Scientist: The target is the small subunit of bacterial acetolactate synthase, an enzyme of branched-chain amino acid synthesis.

Its sequence is: MKHTISALVKNRPGVLAESSTAFHNNSINITSISCGETENMEVSRMVICAEGSDEDIAKVTKDLQAMDFVIKLDDLARKEFVDRELVLIKVDVNKDSMSQIMQIFEVFRADVVGMGQKTITVELSGDQERVEGLIKILHPFGIKSMCRTGMIALKRGDE

The starting minibinder, 71 residues long, is: GRFDRERFVRRPGQDYLAFFGQIADLGDESVLVIALRRFADPEVAEAFLDVLRENVPPALYRRVERRWRAQ

Predicted structure:
Amino acid sequence: MKHTISALVKNRPGVLAESSTAFHNNSINITSISCGETENMEVSRMVICAEGSDEDIAKVTKDLQAMDFVIKLDDLARKEFVDRELVLIKVDVNKDSMSQIMQIFEVFRADVVGMGQKTITVELSGDQERVEGLIKILHPFGIKSMCRTGMIALKRGDE
Amino acid sequence: GRFDRERFVRRPGQDYLAFFGQIADLGDESVLVIALRRFADPEVAEAFLDVLRENVPPALYRRVERRWRAQ
């Protein structure tokens, strides 16, 4: 089961390392993590995507909430947030695939940010479904390399 | 940022010229317009348009340029 955990934390050294210990101690696989300063430069937001049972994730959130640098923590339900991720994908290309690959980029509105003799590097900013969709459709052409920021997310509404 | 075609080409920029040539050689008006639209850097798009002007039939170049600038 996939969980999206959003944590507001004090912006100090060691927060990331200490936070990861809670997941390690509960044998929870982290699939992505993002961290950055908020509108308050003394506060950062971490967004952690993790896979585990609901019970194991509840243990992790309890451990995180007990840490002195955690200001606020939410286990976000899928409908509770808006999300984005930036991805860079270096795709293999040849004369036979070029036209189809360019048309895929047009459909996803993915921008070409680099090119080589045998590859194209594309950029996409989108929600989880859109990013995963582009990766999936490009996979048969050959992905030489890929770099993902991980999900960023904010609660919907005024919260 | 300002596109420096000579600088860009000389570092993996041989790869950029090769890419420009490969996609220009397709001769497919719609694919050429898509490529111009998808380049993140407008200066790269203008450099590609310059390559097209010199390397594809003039009628094709004019149709591609017209379509791209109309977008």

Where do they meet?

Colleague: At a site where a target helix, carrying M98, M102 and E106, lies beside strands carrying D111, V112, M115 and I120. The binder covers it with helices 2 and 3 and the following loop. All structures and outcomes here are computed predictions, with no experiment behind them.

Scientist: Each step starts from the working design, the best so far. What does I34N do?

Colleague: Predicted binding is reduced. I34, in binder helix 3, rests against target M102 and E106, and the variant cannot be placed reliably. Polar asparagine is probably a poor partner for methionine.

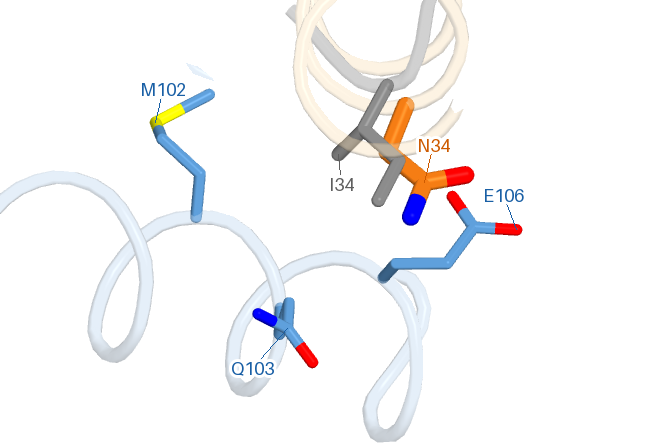
I34N near target M102, Q103 and E106, with the old side chain gray, the new one orange and target residues blue. Throughout, dashed lines are the polar contacts of just the one model drawn; the text counts only contacts that most of the models share.

Scientist: And R38L?

Colleague: It reduces predicted binding. R38, also in helix 3, forms salt bridges with target E106 and D111 and hydrogen-bonds to the R109 backbone. No dependable pose emerges with leucine, whose side chain can supply neither interaction.

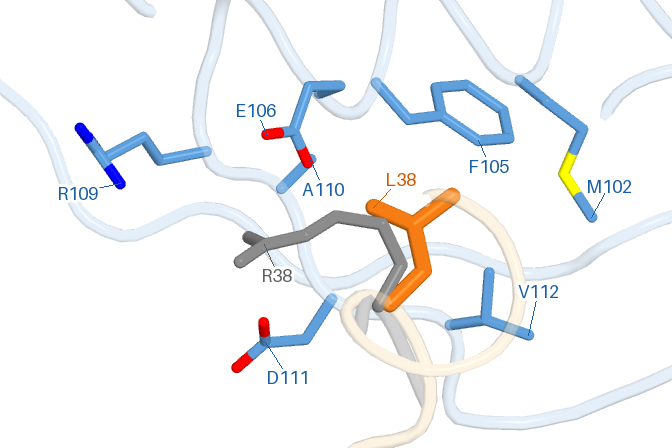
R38L near target F105, E106, R109 and D111.

Scientist: What about R38V?

Colleague: Again predicted binding is reduced, with the pose uncertain. Short, uncharged valine presumably shares leucine's inability to engage the target's two acids.

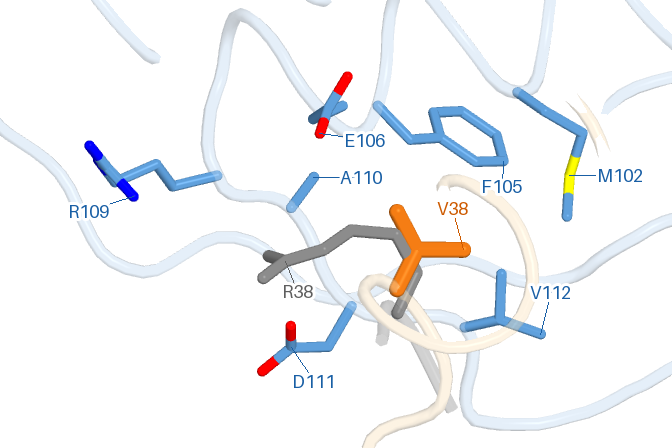
R38V near target F105, E106, R109 and D111.

Scientist: How does Y16W fare?

Colleague: Predicted binding is reduced. Y16, in binder helix 2, lies against target M115. Tryptophan's larger ring may fit poorly, though there is no trustworthy pose to show it.

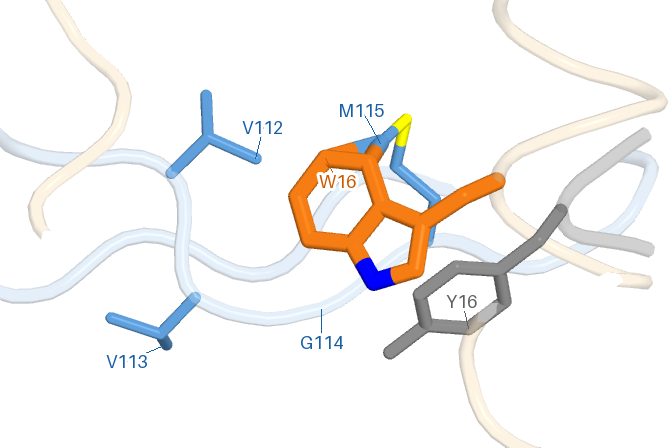
Y16W beside target V113, G114 and M115.

Scientist: What happens with D15Y/Y16L/A40V?

Colleague: Together they reduce predicted binding. In helix 2, D15 touches target G116 and Q117, and Y16 touches M115, while loop residue A40 shares a backbone hydrogen bond with target V112. The variant's placement is unclear, and no single substitution can be blamed.

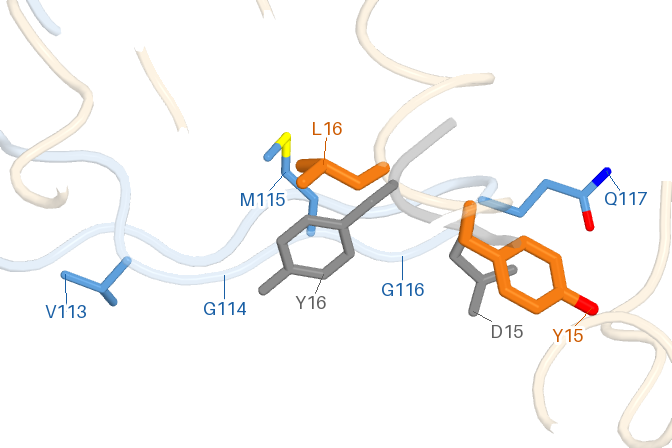
D15Y and Y16L near target M115, G116 and Q117.

Scientist: And F19M?

Colleague: Predicted binding is greatly improved. F19, in helix 2, contacts target M98, M115 and I120. Methionine keeps those and adds V93 and K118, suggesting that a flexible chain follows this largely hydrophobic pocket better than a rigid ring. Elsewhere, binder Y16 gains target G114, while binder A18 eases away from Q117 and R38 from M102. F19M enters the working design.

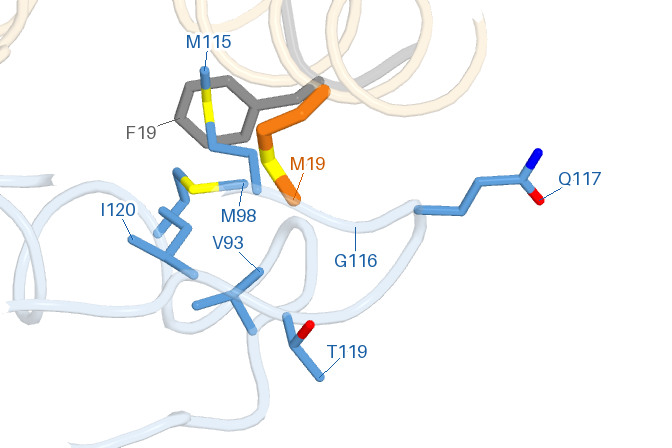
F19M among target V93, M98, M115 and I120.

Scientist: What comes of I23T/V31I/I34R?

Colleague: A large reduction in predicted binding. Binder I23, in helix 2, meets target M98. In helix 3, V31 meets target S99 and M102, and I34 meets M102 and E106. The variant has no reliable pose. Adding polarity beside the methionines may be costly, but the substitutions are not separated.

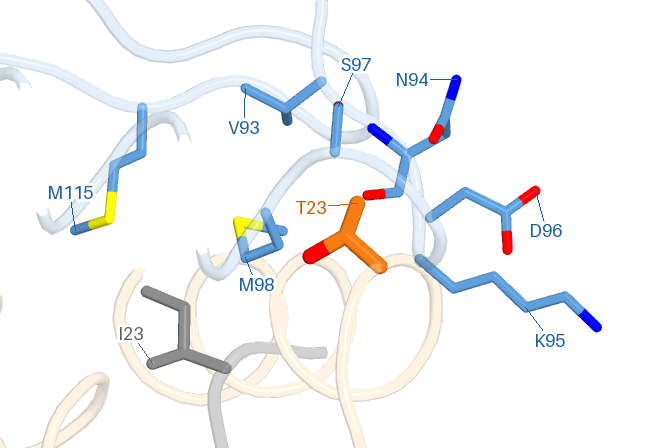
I23T near target V93, M98 and M115, with the variant laid onto the earlier design's pose.

Scientist: What about R53Q?

Colleague: Predicted binding is essentially unchanged. Neither residue at this helix 4 position keeps steady contact with the target, which probably explains it. R53 stays.

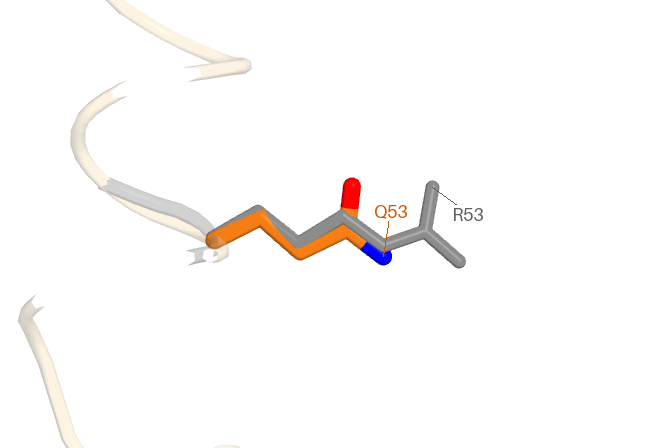
R53Q, with no target residue close enough to draw.

Scientist: And Y16I/L26F/F39Q?

Colleague: This step sharply reduces predicted binding. Beforehand, Y16 touches target G114 and M115, L26 in helix 2 touches M98, and loop residue F39 touches V112 and M115. The new contacts cannot be assigned. Removing two aromatic rings around M115 could matter, as could crowding at M98.

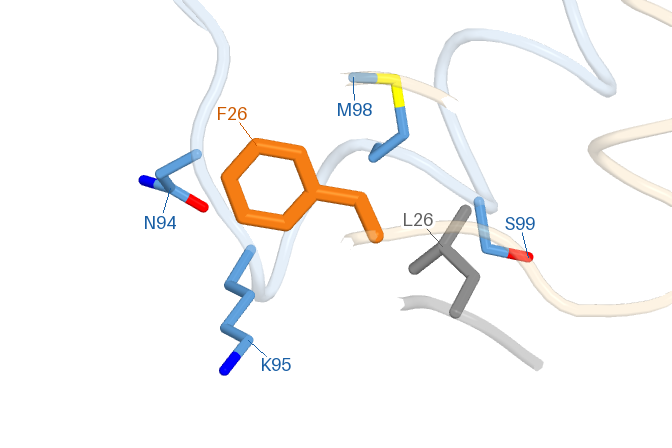
L26F near target K95, M98 and S99.

Scientist: What does I34N do now that M19 is present?

Colleague: Predicted binding is greatly reduced. Asparagine keeps target E106 but loses M102, and binder V31 loses S99 and M102. Binder Q22 and L26 gain contacts with M98 and S99 respectively, apparently without compensating. Hydrophobic cover over M102 seems important.

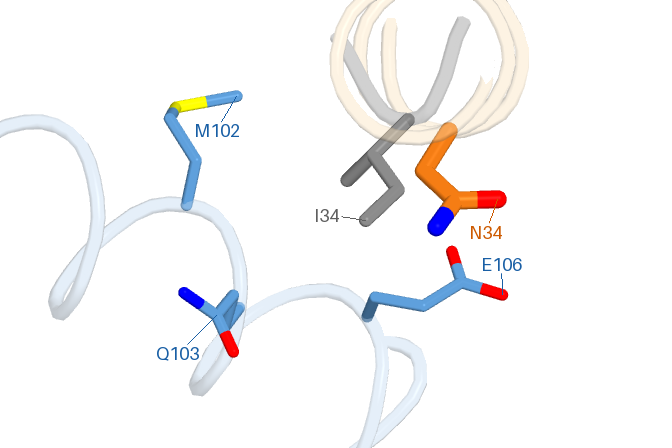
I34N beside target M102, Q103 and E106.

Scientist: How about F20Y/L26M/V44L?

Colleague: Predicted binding is strongly reduced. In helix 2, F20 rests on target M115 and L26 on M98, while V44 in helix 4 only grazes M115. With no credible pose for the variant, contacts do not identify the cause.

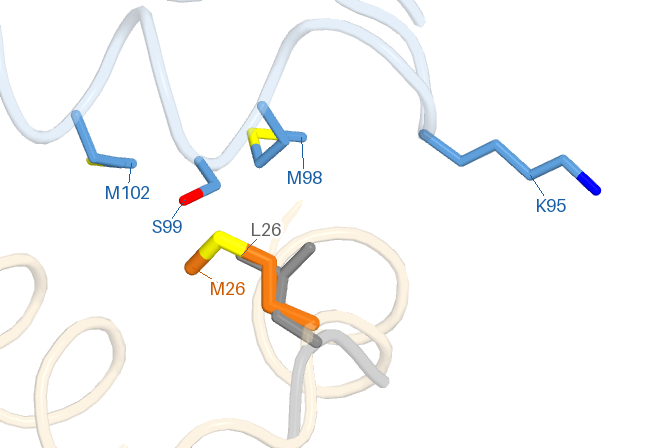
L26M near target K95, M98, S99 and M102.

Scientist: And F20Y alone?

Colleague: That leaves predicted binding about the same. Either ring contacts target M115, so the hydroxyl seems tolerated, and the previous loss probably involves L26M, V44L or the combination. The working design keeps F20.

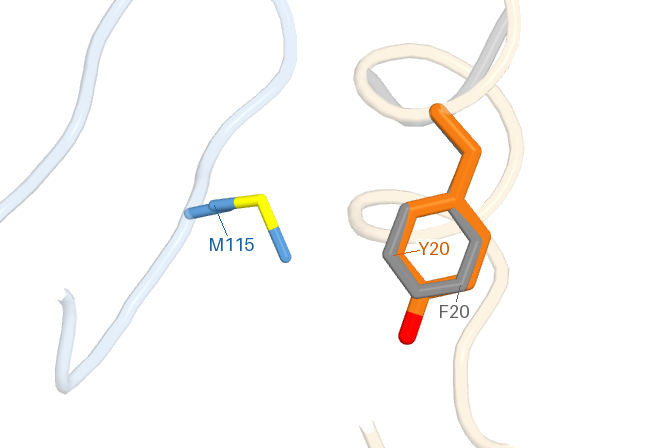
F20Y beside target M115.

Scientist: What does P12Y/A18S/A47D do?

Colleague: It improves predicted binding. Position 12 in helix 1 and position 47 in helix 4 have no lasting target contact before or after, and position 18 in helix 2 just brushes target Q117 either way. The contacts do not explain the gain or single out a substitution. All three are carried forward.

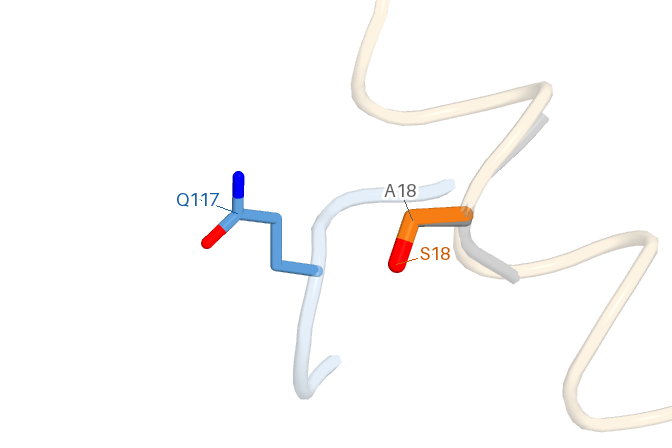
A18S beside target Q117.

Scientist: What about the reversal, M19F?

Colleague: Predicted binding is greatly reduced. Phenylalanine retains target M98, M115 and I120 but gives up V93 and K118. This mirrors the earlier step, supporting the idea that methionine's reach matters.

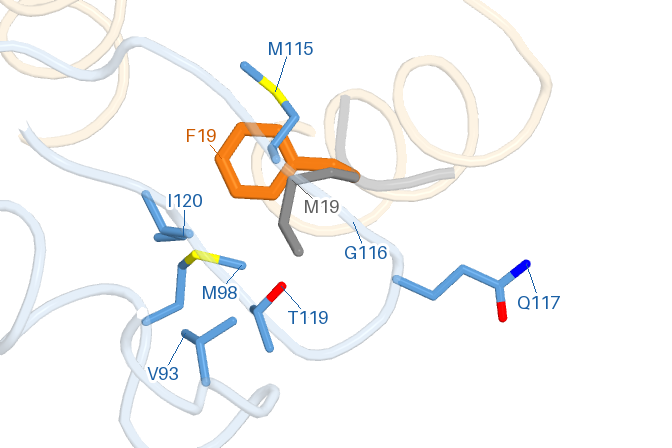
M19F among target V93, M98, M115 and I120.

Scientist: And S18H/R38W/A40K?

Colleague: The result is much reduced predicted binding. H18 settles against target Q117, W38 touches M102, V112 and M115, and K40 forms a salt bridge with D111. But R38's salt bridges and its hydrogen bond to R109 disappear, as do the backbone bonds from positions 38 and 40 to V112. Binder D15 also loses Q117, and V31 loses S99. The new contacts apparently cannot replace that network, though individual effects are unresolved.

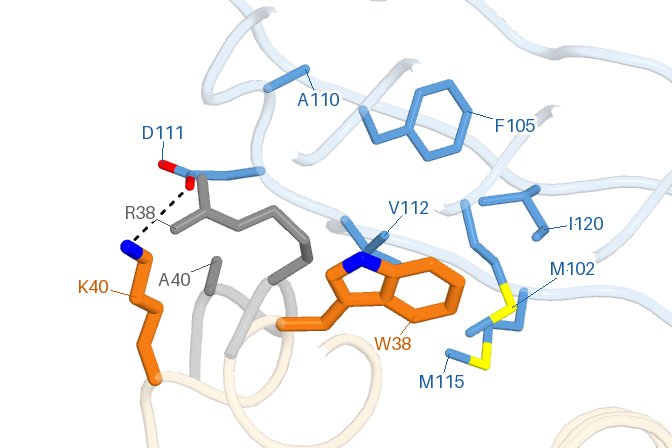
R38W and A40K near target M102, D111, V112 and M115.

Scientist: How does S18A/M19F/I23D fare?

Colleague: Predicted binding is sharply reduced, and the pose is unresolved. Binder S18 only skims target Q117, whereas M19 occupies the pocket and I23 touches M98. M19F is already costly alone, and a charged aspartate against M98 may add to that.

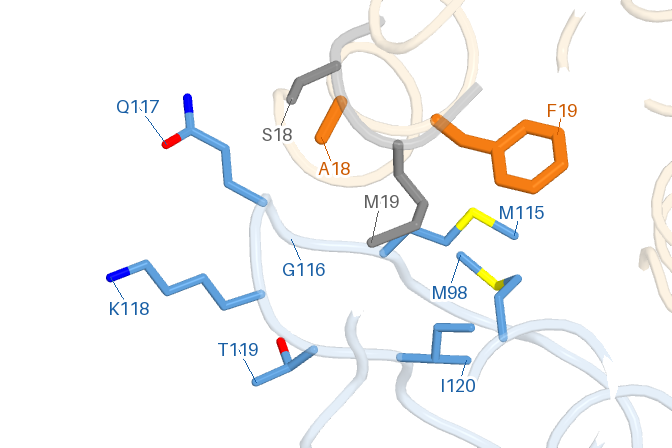
M19F and S18A near target M98, M115, Q117 and I120.

Scientist: And L32M?

Colleague: Predicted binding is effectively unchanged. Neither side chain at this helix 3 position steadily touches the target. Binder L26 gains contact with target K95 without evident benefit, so L32 stays.

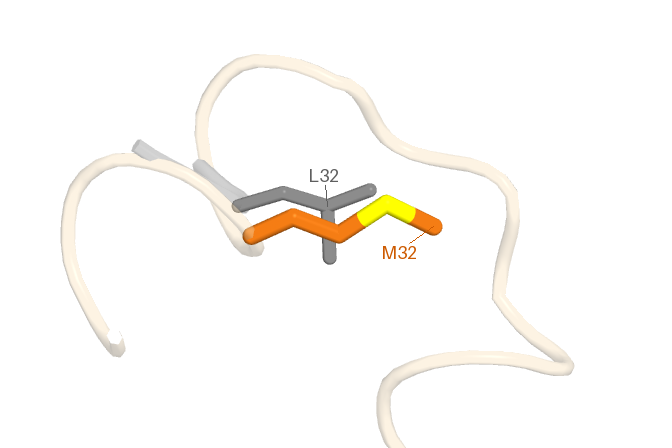
L32M, with no target residue close enough to draw.

Scientist: Which design is best overall?

Colleague: The one carrying P12Y/A18S/F19M/A47D. Its predicted binding is greatly improved over the start, and its interface is confidently modelled.

Its sequence is: GRFDRERFVRRYGQDYLSMFGQIADLGDESVLVIALRRFADPEVAEDFLDVLRENVPPALYRRVERRWRAQ

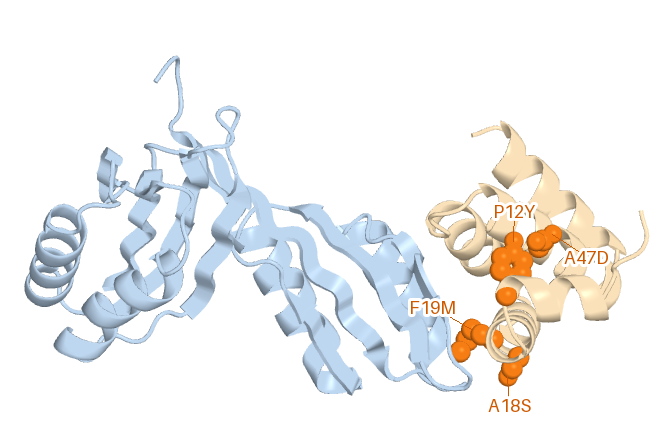
The final complex, with the target pale blue, the binder pale orange and side chains that differ from the start as orange spheres.

Scientist: So what does this target want from a binder?

Colleague: The predictions favor flexible, hydrophobic methionine at binder position 19, reaching among target V93, M98, M115, K118 and I120. They favor nonpolar isoleucine at 34 over target M102, and arginine at 38, long and positive enough to pair with E106 and D111.

Around these, binder Y16, F20 and F39 put aromatic rings against target M115, while I23, L26 and V31 cover M98 and M102. Binder R37 pairs with E106, D15 and Q22 hydrogen-bond to Q117, and the backbone at 38 and 40 bonds to V112. Most of those roles rest on the modelled structure rather than isolated substitutions.

The predictions argue against phenylalanine at 19, tryptophan at 16, asparagine at 34 and hydrophobic replacements at 38. Tyrosine at 20 is tolerated. Overall, they favor well-fitted nonpolar side chains over the target's methionines, with the neighboring salt bridges and backbone hydrogen bonds intact.